Engineer: The target is a polyketide cyclase from Ornithinimicrobium.

Target sequence: MSAATFRTGHEVLVRAPVHRVWRTLTGDVGSWWSTVSRRGSVSASLEPYVGGRVVEENASRPWGTITGWCPAGHLEVRGRMDLPAGVSGLLEVELEETTGGTWLHVLHHVVGPWETARWVRSTDSWRTMAEQVALLAEQSRGSLGPVPDVLQAGGHG

Starting minibinder sequence: MVVRRPGFVVRLVIELLEDGSLDVNGVLETRRGDVGPFSFIVPPDATDADVERMVRRNFREVFGDLLDPDDEDLLERMIREVLRRFRRARRRR

Modelled complex:
């Protein structure tokens, strides 16, 4: 018999160099944190090394501990992640550079008693996080937010 | 899109986005409840090989521990379906 394990994931091509995606992911955590916070926090800090902590604003305990750190390649975090008692989490983020940009793949595992662990699953949170990181990394190339075509005198395509 | 085997069902939802991308979502339904989901965005300039890689990776990473090693037929059917939709979307452009 095995422990109940549930996984969710999202993959998207980010039109940005791998180092920019990595910096958005690990160096600008506050820019995407609210998409995944179960507490409703808008920011967190991340210590950039194996054994470093991820700590939400105003939290009494760490969200997780970094267990994998390969700059511009792989981030792995394990911890309670504000999950219900008896449930733990593992977050894996992988980056792979290609000629068209960077493949961003996010995988979240939850492990615990079957009823509780299945309750925790959510695709929209981690998909939303991945797409926010992608958007921000792409915007950093141009340093601008969305600009309506009408304001730039462009026609509809 | 539903692929069936005794004890579980894989459900795919494939949607063409305004920018020409495909939004692919998959869920495994079992007797004990739903597992997954996974999702991925196929860019309009992807290759057939990219599509196959994305399906294989997301299927194995999200469902692999829950499926019989002999479920290769299921994976192949999912690949064919996503490719079919991708090729159709390309021809419309």
């Amino acid at each position: 018999m095995s422990a109940a394990t549930f996984r969710t994931g999202h993959e998207v091509l980010v039109r940005a160099p791998v180092h920019r995606v990595w910096r958005t992911l690990t160096g600008d955590v506050g820019s995407w944190w609210s998409t995944v916070s179960r507490r409703g926090s808008v920011s967190a800090s991340l210590e950039p090394y194996v054994g470093g902590r991820v700590v939400e604003e105003n939290a009494s305990r760490p969200w997780g501990t970094i267990t994998g750190w390969c700059p511009a390649g792989h981030l792995e975090v394990r911890g309670r992640m504000d999950l219900p008692a008896g449930v733990s989490g593992l977050l894996e983020v992988e980056l792979e550079e290609t000629t068209g940009g960077t493949w961003l793949h996010v995988l979240h595992h939850v492990v615990g008693p079957w009823e509780t662990a299945r309750w925790v699953r959510s695709t929209d949170s981690w998909r939303t996080m991945a797409e926010q990181v992608a958007l921000l990394a792409e915007q950093s190339r141009g340093s601008l937010g969305p600009v309506p075509d009408v304001l730039q005198a462009g026609g509809h395509g | 899109m539903v692929v069936r085997r005794p004890g579980f069902v894989v459900r795919l939802v494939i949607e063409l986005l305004e920018d020409g991308s495909l939004d692919v979502n998959g869920v495994l339904e079992t007797r004990r409840g739903d597992v997954g989901p996974f999702s991925f965005i196929v860019p309009p300039d992807a290759t057939d090989a990219d599509v196959e890689r994305m399906v294989r990776r997301n299927f194995r990473e999200v469902f692999g521990d829950l499926l019989d090693p002999d479920d290769e037929d299921l994976l192949e059917r999912m690949i064919r379906e996503v490719l079919r939709r991708f090729r159709r979307a390309r021809r419309r452009r």

Analyst: Every structure and outcome here is a computed prediction, with no experiment to confirm it.

Engineer: Does D34W make the starting design a better binder?

Analyst: No, it is predicted to make a far worse one. Binder D34 sits on strand 4 and rests against target R121. With tryptophan there, the binder has no reliable placement on the target, so there are no new contacts to read. A small acidic side chain plausibly suits the neighbourhood of an arginine, while a bulky, uncharged ring may not fit. The starting design remains the current lead.

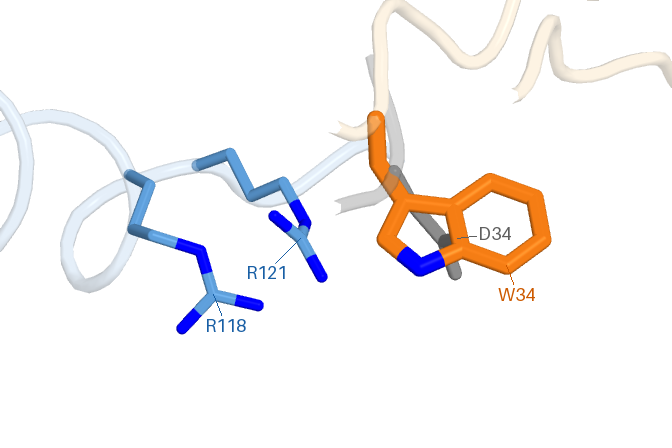
D34W laid onto the earlier design's pose, with the old side chain in gray, the new one in orange, and target R118 and R121 in blue. The close-ups each come from a single predicted structure, whose polar contacts are dashed; some don't hold up in repeat predictions, and the text doesn't count them.

Engineer: How's binding affected by R77L?

Analyst: Positively, according to the prediction. Position 77 is on binder helix 2, and neither arginine nor leucine keeps up a contact with the target. Elsewhere, binder N58 loses its hydrogen bond to target H105, so the contacts don't explain the gain. Leucine might help the binder's own fold, but that is a guess. R77L is carried forward in the current lead.

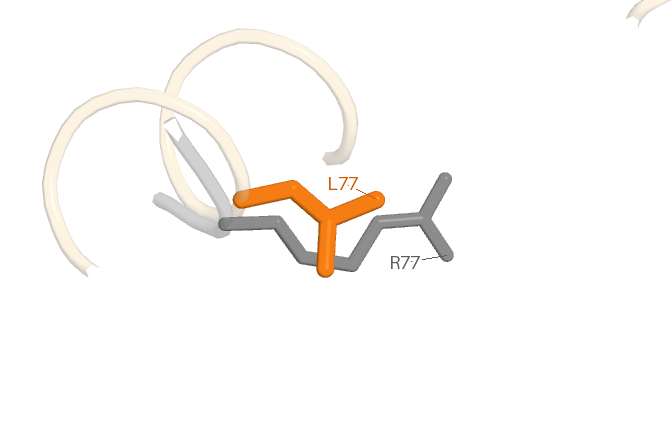
R77L in close-up, with no target residue near enough to be drawn.

Engineer: Does the F40R mutant bind more tightly or more loosely than the current lead?

Analyst: Far more loosely, as modelled. Binder F40, on strand 4, lies against target E11. An arginine might seem a natural partner for that glutamate, yet the mutant yields no trustworthy complex. Target E11 already pairs with binder R53, so another positive charge may add little, and losing the aromatic ring may disturb the packing that supports the strand. F40 stays.

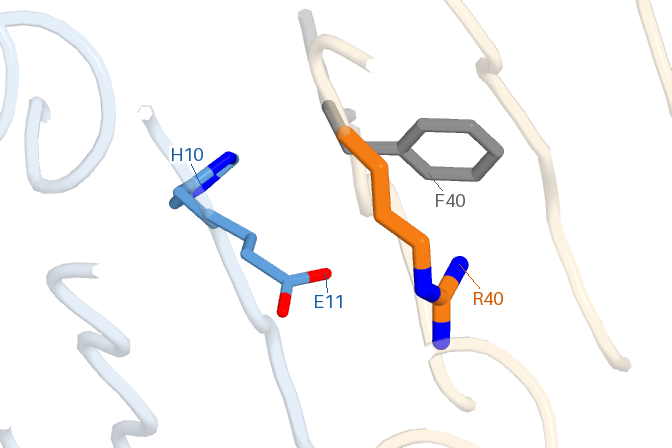
F40R beside target H10 and E11.

Engineer: State whether D45Y is favourable or unfavourable for binding.

Analyst: Strongly unfavourable in the prediction. Binder D45, in a loop, forms a salt bridge with target R15. Tyrosine instead lies against target L13 and R15, and binder R57 gains a salt bridge with target E11. The likely reading is that these new contacts cannot make up for the charge pair at the loop. The current lead keeps D45.

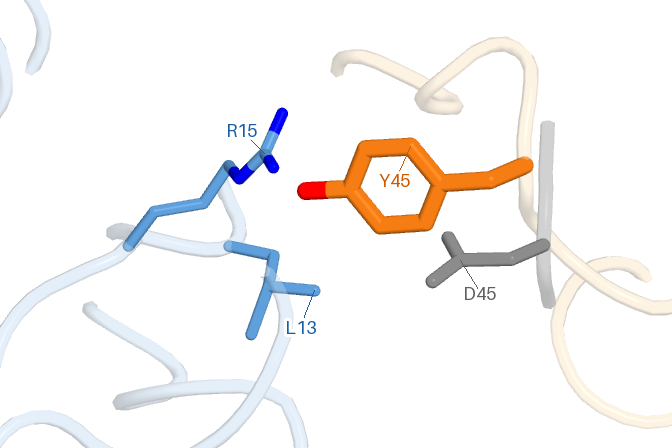
D45Y with target L13 and R15.

Engineer: Does S39A make this a better binder?

Analyst: No, the prediction is for a much worse one. Binder S39, on strand 4, makes backbone-to-backbone hydrogen bonds with target G9 and E11. It also hydrogen-bonds to target H10 and touches target R127. The alanine mutant cannot be placed with confidence. Alanine keeps the same backbone groups, which suggests that the serine hydroxyl matters, probably through its bond to target H10. The substitution is dropped.

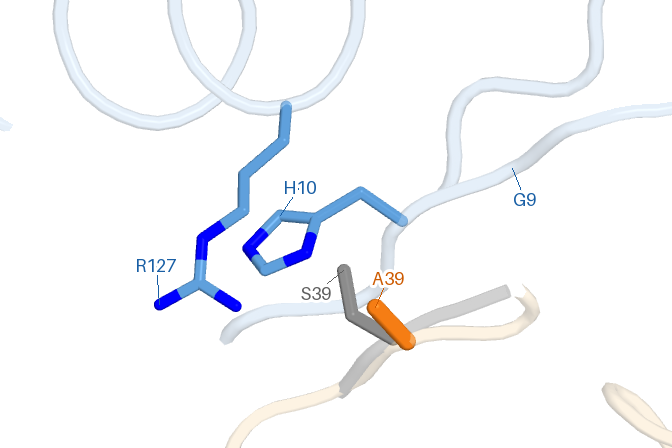
S39A laid onto the earlier design's pose, with target G9, H10 and R127.

Engineer: How's binding affected by D23M?

Analyst: Negatively, and by a large predicted margin. Binder D23, on strand 3, forms a salt bridge with target R127. Methionine still reaches that arginine, but only packs against it. Contact alone is apparently not enough here, and the arginine seems to need an opposite charge. D23 stays.

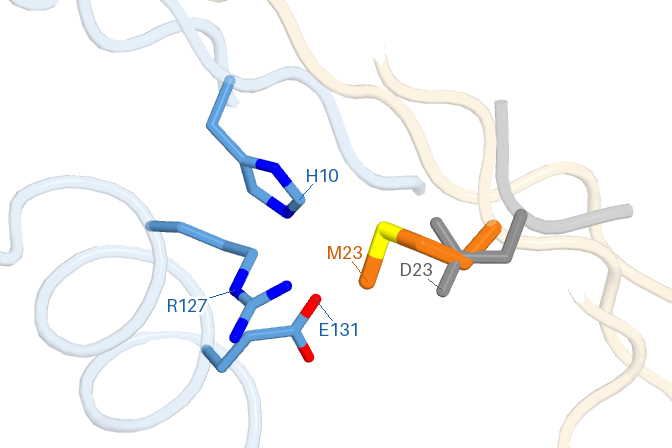
D23M near target H10, R127 and E131.

Engineer: Is the V62T mutant a tighter or a looser binder than the current lead?

Analyst: It is expected to be far looser. Binder V62, on helix 1, sits against target R7, and with threonine no dependable binding arrangement emerges. The two side chains have nearly the same shape, with a hydroxyl replacing a methyl, so polarity is the likely problem. Arginine has a hydrocarbon stem as well as a charged tip, and valine may suit that stem. The current lead is unchanged.

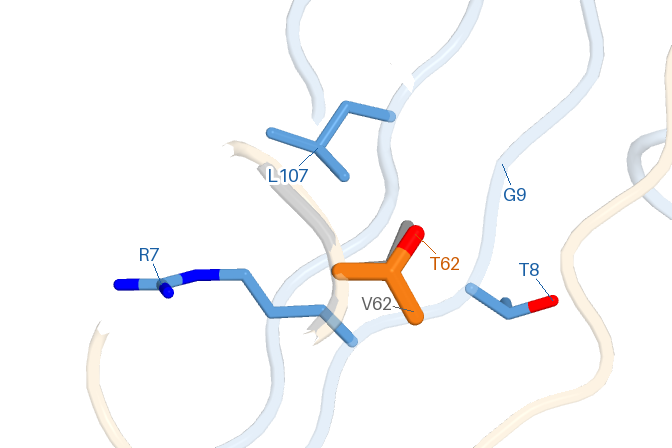
V62T laid onto the earlier design's pose, with target R7, T8, G9 and L107.

Engineer: Is P37V favourable or unfavourable for binding?

Analyst: Favourable, as computed. Binder P37, on strand 4, already has backbone hydrogen bonds to target T8 and G9. Valine keeps them and adds backbone pairing with target R7. Proline lacks the amide hydrogen that a strand donates to its neighbour, whereas valine has one and favours strands, which probably lets the pairing extend.

In keeping with that, binder D34 and V35 gain hydrogen bonds to the backbone of target T5. Binder E29 also gains a salt bridge with target R121, while packing is lost between binder R32 and target W114, and between binder D65 and target R7. The current lead becomes R77L+P37V.

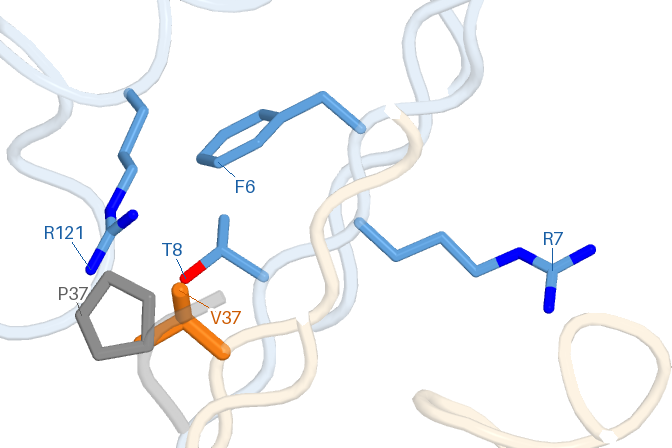
P37V with target F6, R7, T8 and R121.

Engineer: Does G36E make this a better binder?

Analyst: No, a far worse one by prediction. Binder G36, on strand 4, only grazes target R7, and the glutamate mutant has no convincing docked position. An acid near an arginine looks attractive, but this glycine lies within the paired stretch of strand, where there may be no room for a long side chain. G36 stays.

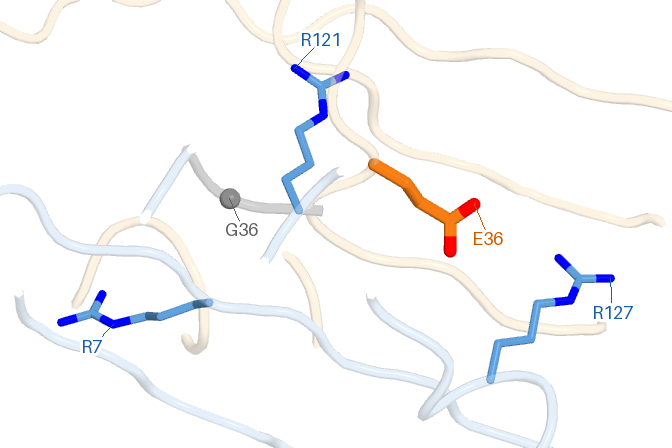
G36E laid onto the earlier design's pose, with target R7, R121 and R127.

Engineer: How's binding affected by D65Q?

Analyst: It isn't, really, as far as the prediction goes. Binder D65, in a loop, has a salt bridge with target R7, and glutamine packs against that residue instead. Binder D34 picks up packing with target T5, and binder E61 trades its hydrogen bond to target H105 for a backbone hydrogen bond to target R7. This charge pair seems dispensable, perhaps because the new contacts offset it. The current lead keeps D65.

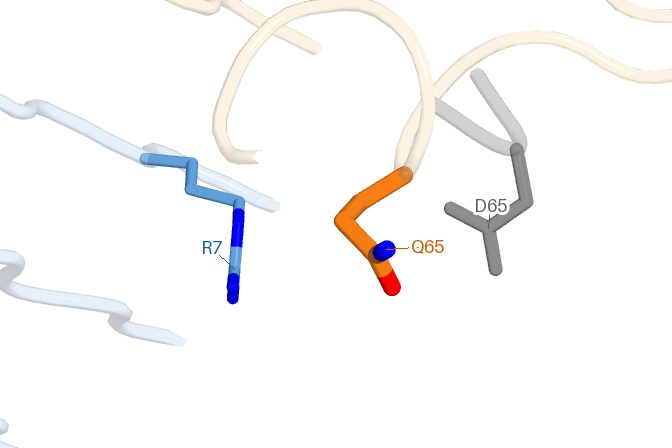
D65Q beside target R7.

Engineer: Does the V62Q mutant hold the target more tightly or more loosely than the current lead?

Analyst: More loosely, in the modelled complex. Valine on binder helix 1 contacts target R7, whereas glutamine lies against target T8 and G9. Binder V37 gains packing with target T8, and binder L66 loses its contact with target T5. Threonine and glutamine are both polar and both do worse, so I infer that this position prefers a compact, nonpolar side chain. V62 stays.

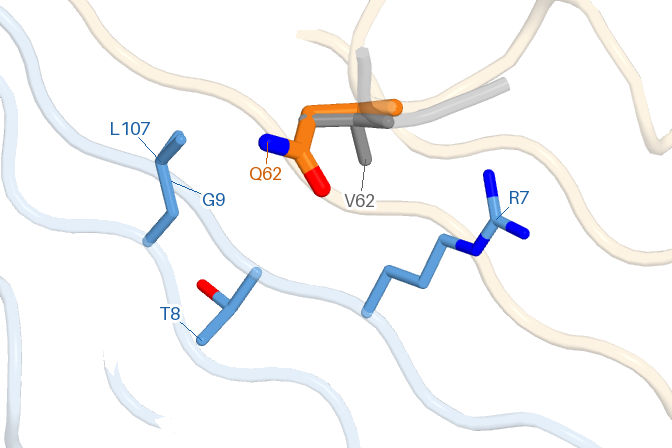
V62Q with target R7, T8, G9 and L107.

Engineer: State whether R32L is favourable or unfavourable for binding.

Analyst: Neither; the prediction looks neutral. In the current lead, binder R32 sits in a loop and only brushes target W114. Leucine makes no lasting target contact, so there appears to be little to lose or gain. The substitution is not carried forward.

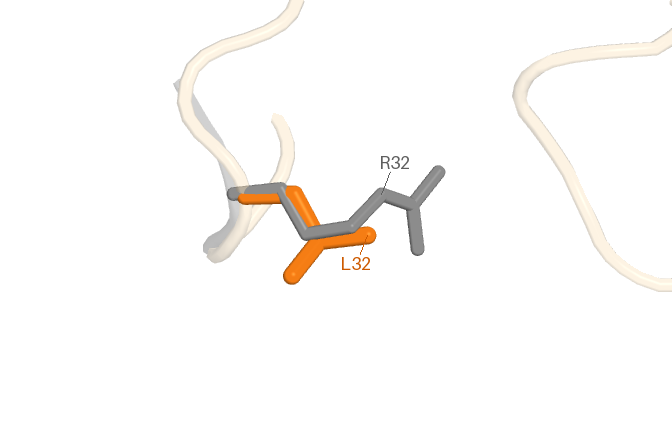
R32L in close-up, with no target residue within drawing range.

Engineer: Does V35I make this a better binder?

Analyst: No, predicted binding is about the same. Binder V35, on strand 4, pairs its backbone with target T5 and R7 and nestles against target F6 and R121. Isoleucine preserves all of that and also reaches target A117 and R118. Both residues are branched, nonpolar and comfortable in a strand, so valine probably already does what is needed. The current lead keeps V35.

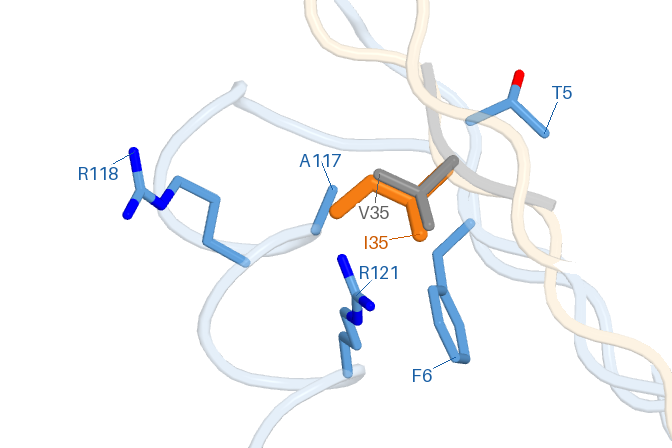
V35I among target T5, F6, A117, R118 and R121.

Engineer: How's binding affected by F8R?

Analyst: Very negatively, as computed. Position 8 is on binder strand 2, and neither side chain holds a contact with the target. Even so, the interface shifts. Binder E29 loses its salt bridge and binder V35 its packing with target R121, and binder S39 loses a backbone hydrogen bond to target H10. In exchange, binder D34 and V37 pack against target T5 and T8 respectively, and binder R57 gains a salt bridge with target E96. The phenylalanine may belong to the binder's core, where a charge could distort the sheet that meets the target. F8 stays.

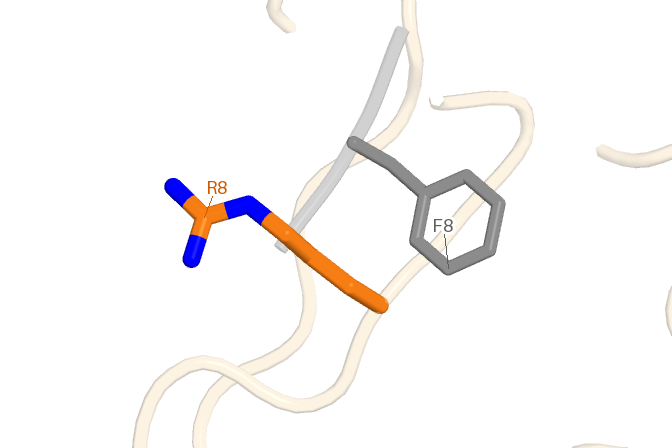
F8R with the old binder laid onto the new pose and no target residue close enough to be drawn.

Engineer: Does the R57L mutant bind more tightly or more loosely than the current lead?

Analyst: Neither; it is expected to bind about as well. Binder R57, on helix 1, forms a salt bridge with target E94 and leans on target H105. Leucine keeps only the histidine contact. Binder E61 also loses its hydrogen bond to target H105 and ends up near the like charge of target E92. These changes look costly, so the contacts don't fully explain the tie, but the salt bridge appears to be optional. The current lead keeps R57.

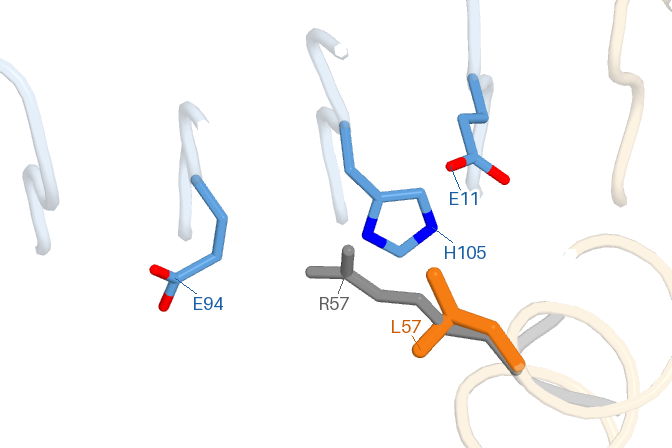
R57L with target E11, E94 and H105.

Engineer: Which design is best overall?

Analyst: R77L+P37V. It is predicted to bind far better than the starting design, and its interface is modelled with confidence.

Final sequence: MVVRRPGFVVRLVIELLEDGSLDVNGVLETRRGDVGVFSFIVPPDATDADVERMVRRNFREVFGDLLDPDDEDLLELMIREVLRRFRRARRRR

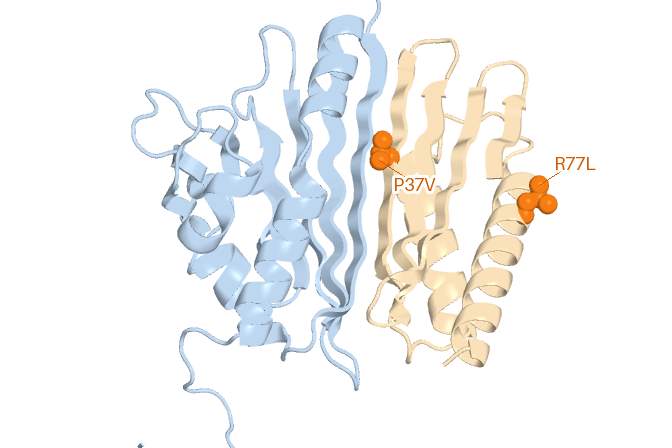
The whole final complex, with the target in pale blue, the binder in pale orange, and the side chains changed by R77L+P37V as orange spheres.

Engineer: What does this target want from a binder?

Analyst: The predictions favour a binder strand that pairs along the target backbone from T5 to E11, here through binder V35, V37, S39 and I41. On that strand they favour valine over proline at 37, valine or isoleucine at 35, and keeping glycine at 36, the serine hydroxyl at 39 and the aromatic ring at 40.

Around the strand, they favour acids at binder 23 and 45, facing target R127 and R15, aspartate over a bulky ring at binder 34, and a compact, nonpolar residue at binder 62 against target R7. Salt bridges are not all equally valuable: those from binder 57 and 65 can each be given up with little predicted change, as can the arginine at binder 32. Away from the interface, leucine is preferred to arginine at binder 77, for reasons the contacts leave open.

The predictions argue against trading the acids at binder 23 and 45 for packing, making binder 62 polar, adding charge at binder 36 or 40 just because an opposite charge is nearby, or placing a charge at binder 8, where the fold may depend on a nonpolar ring.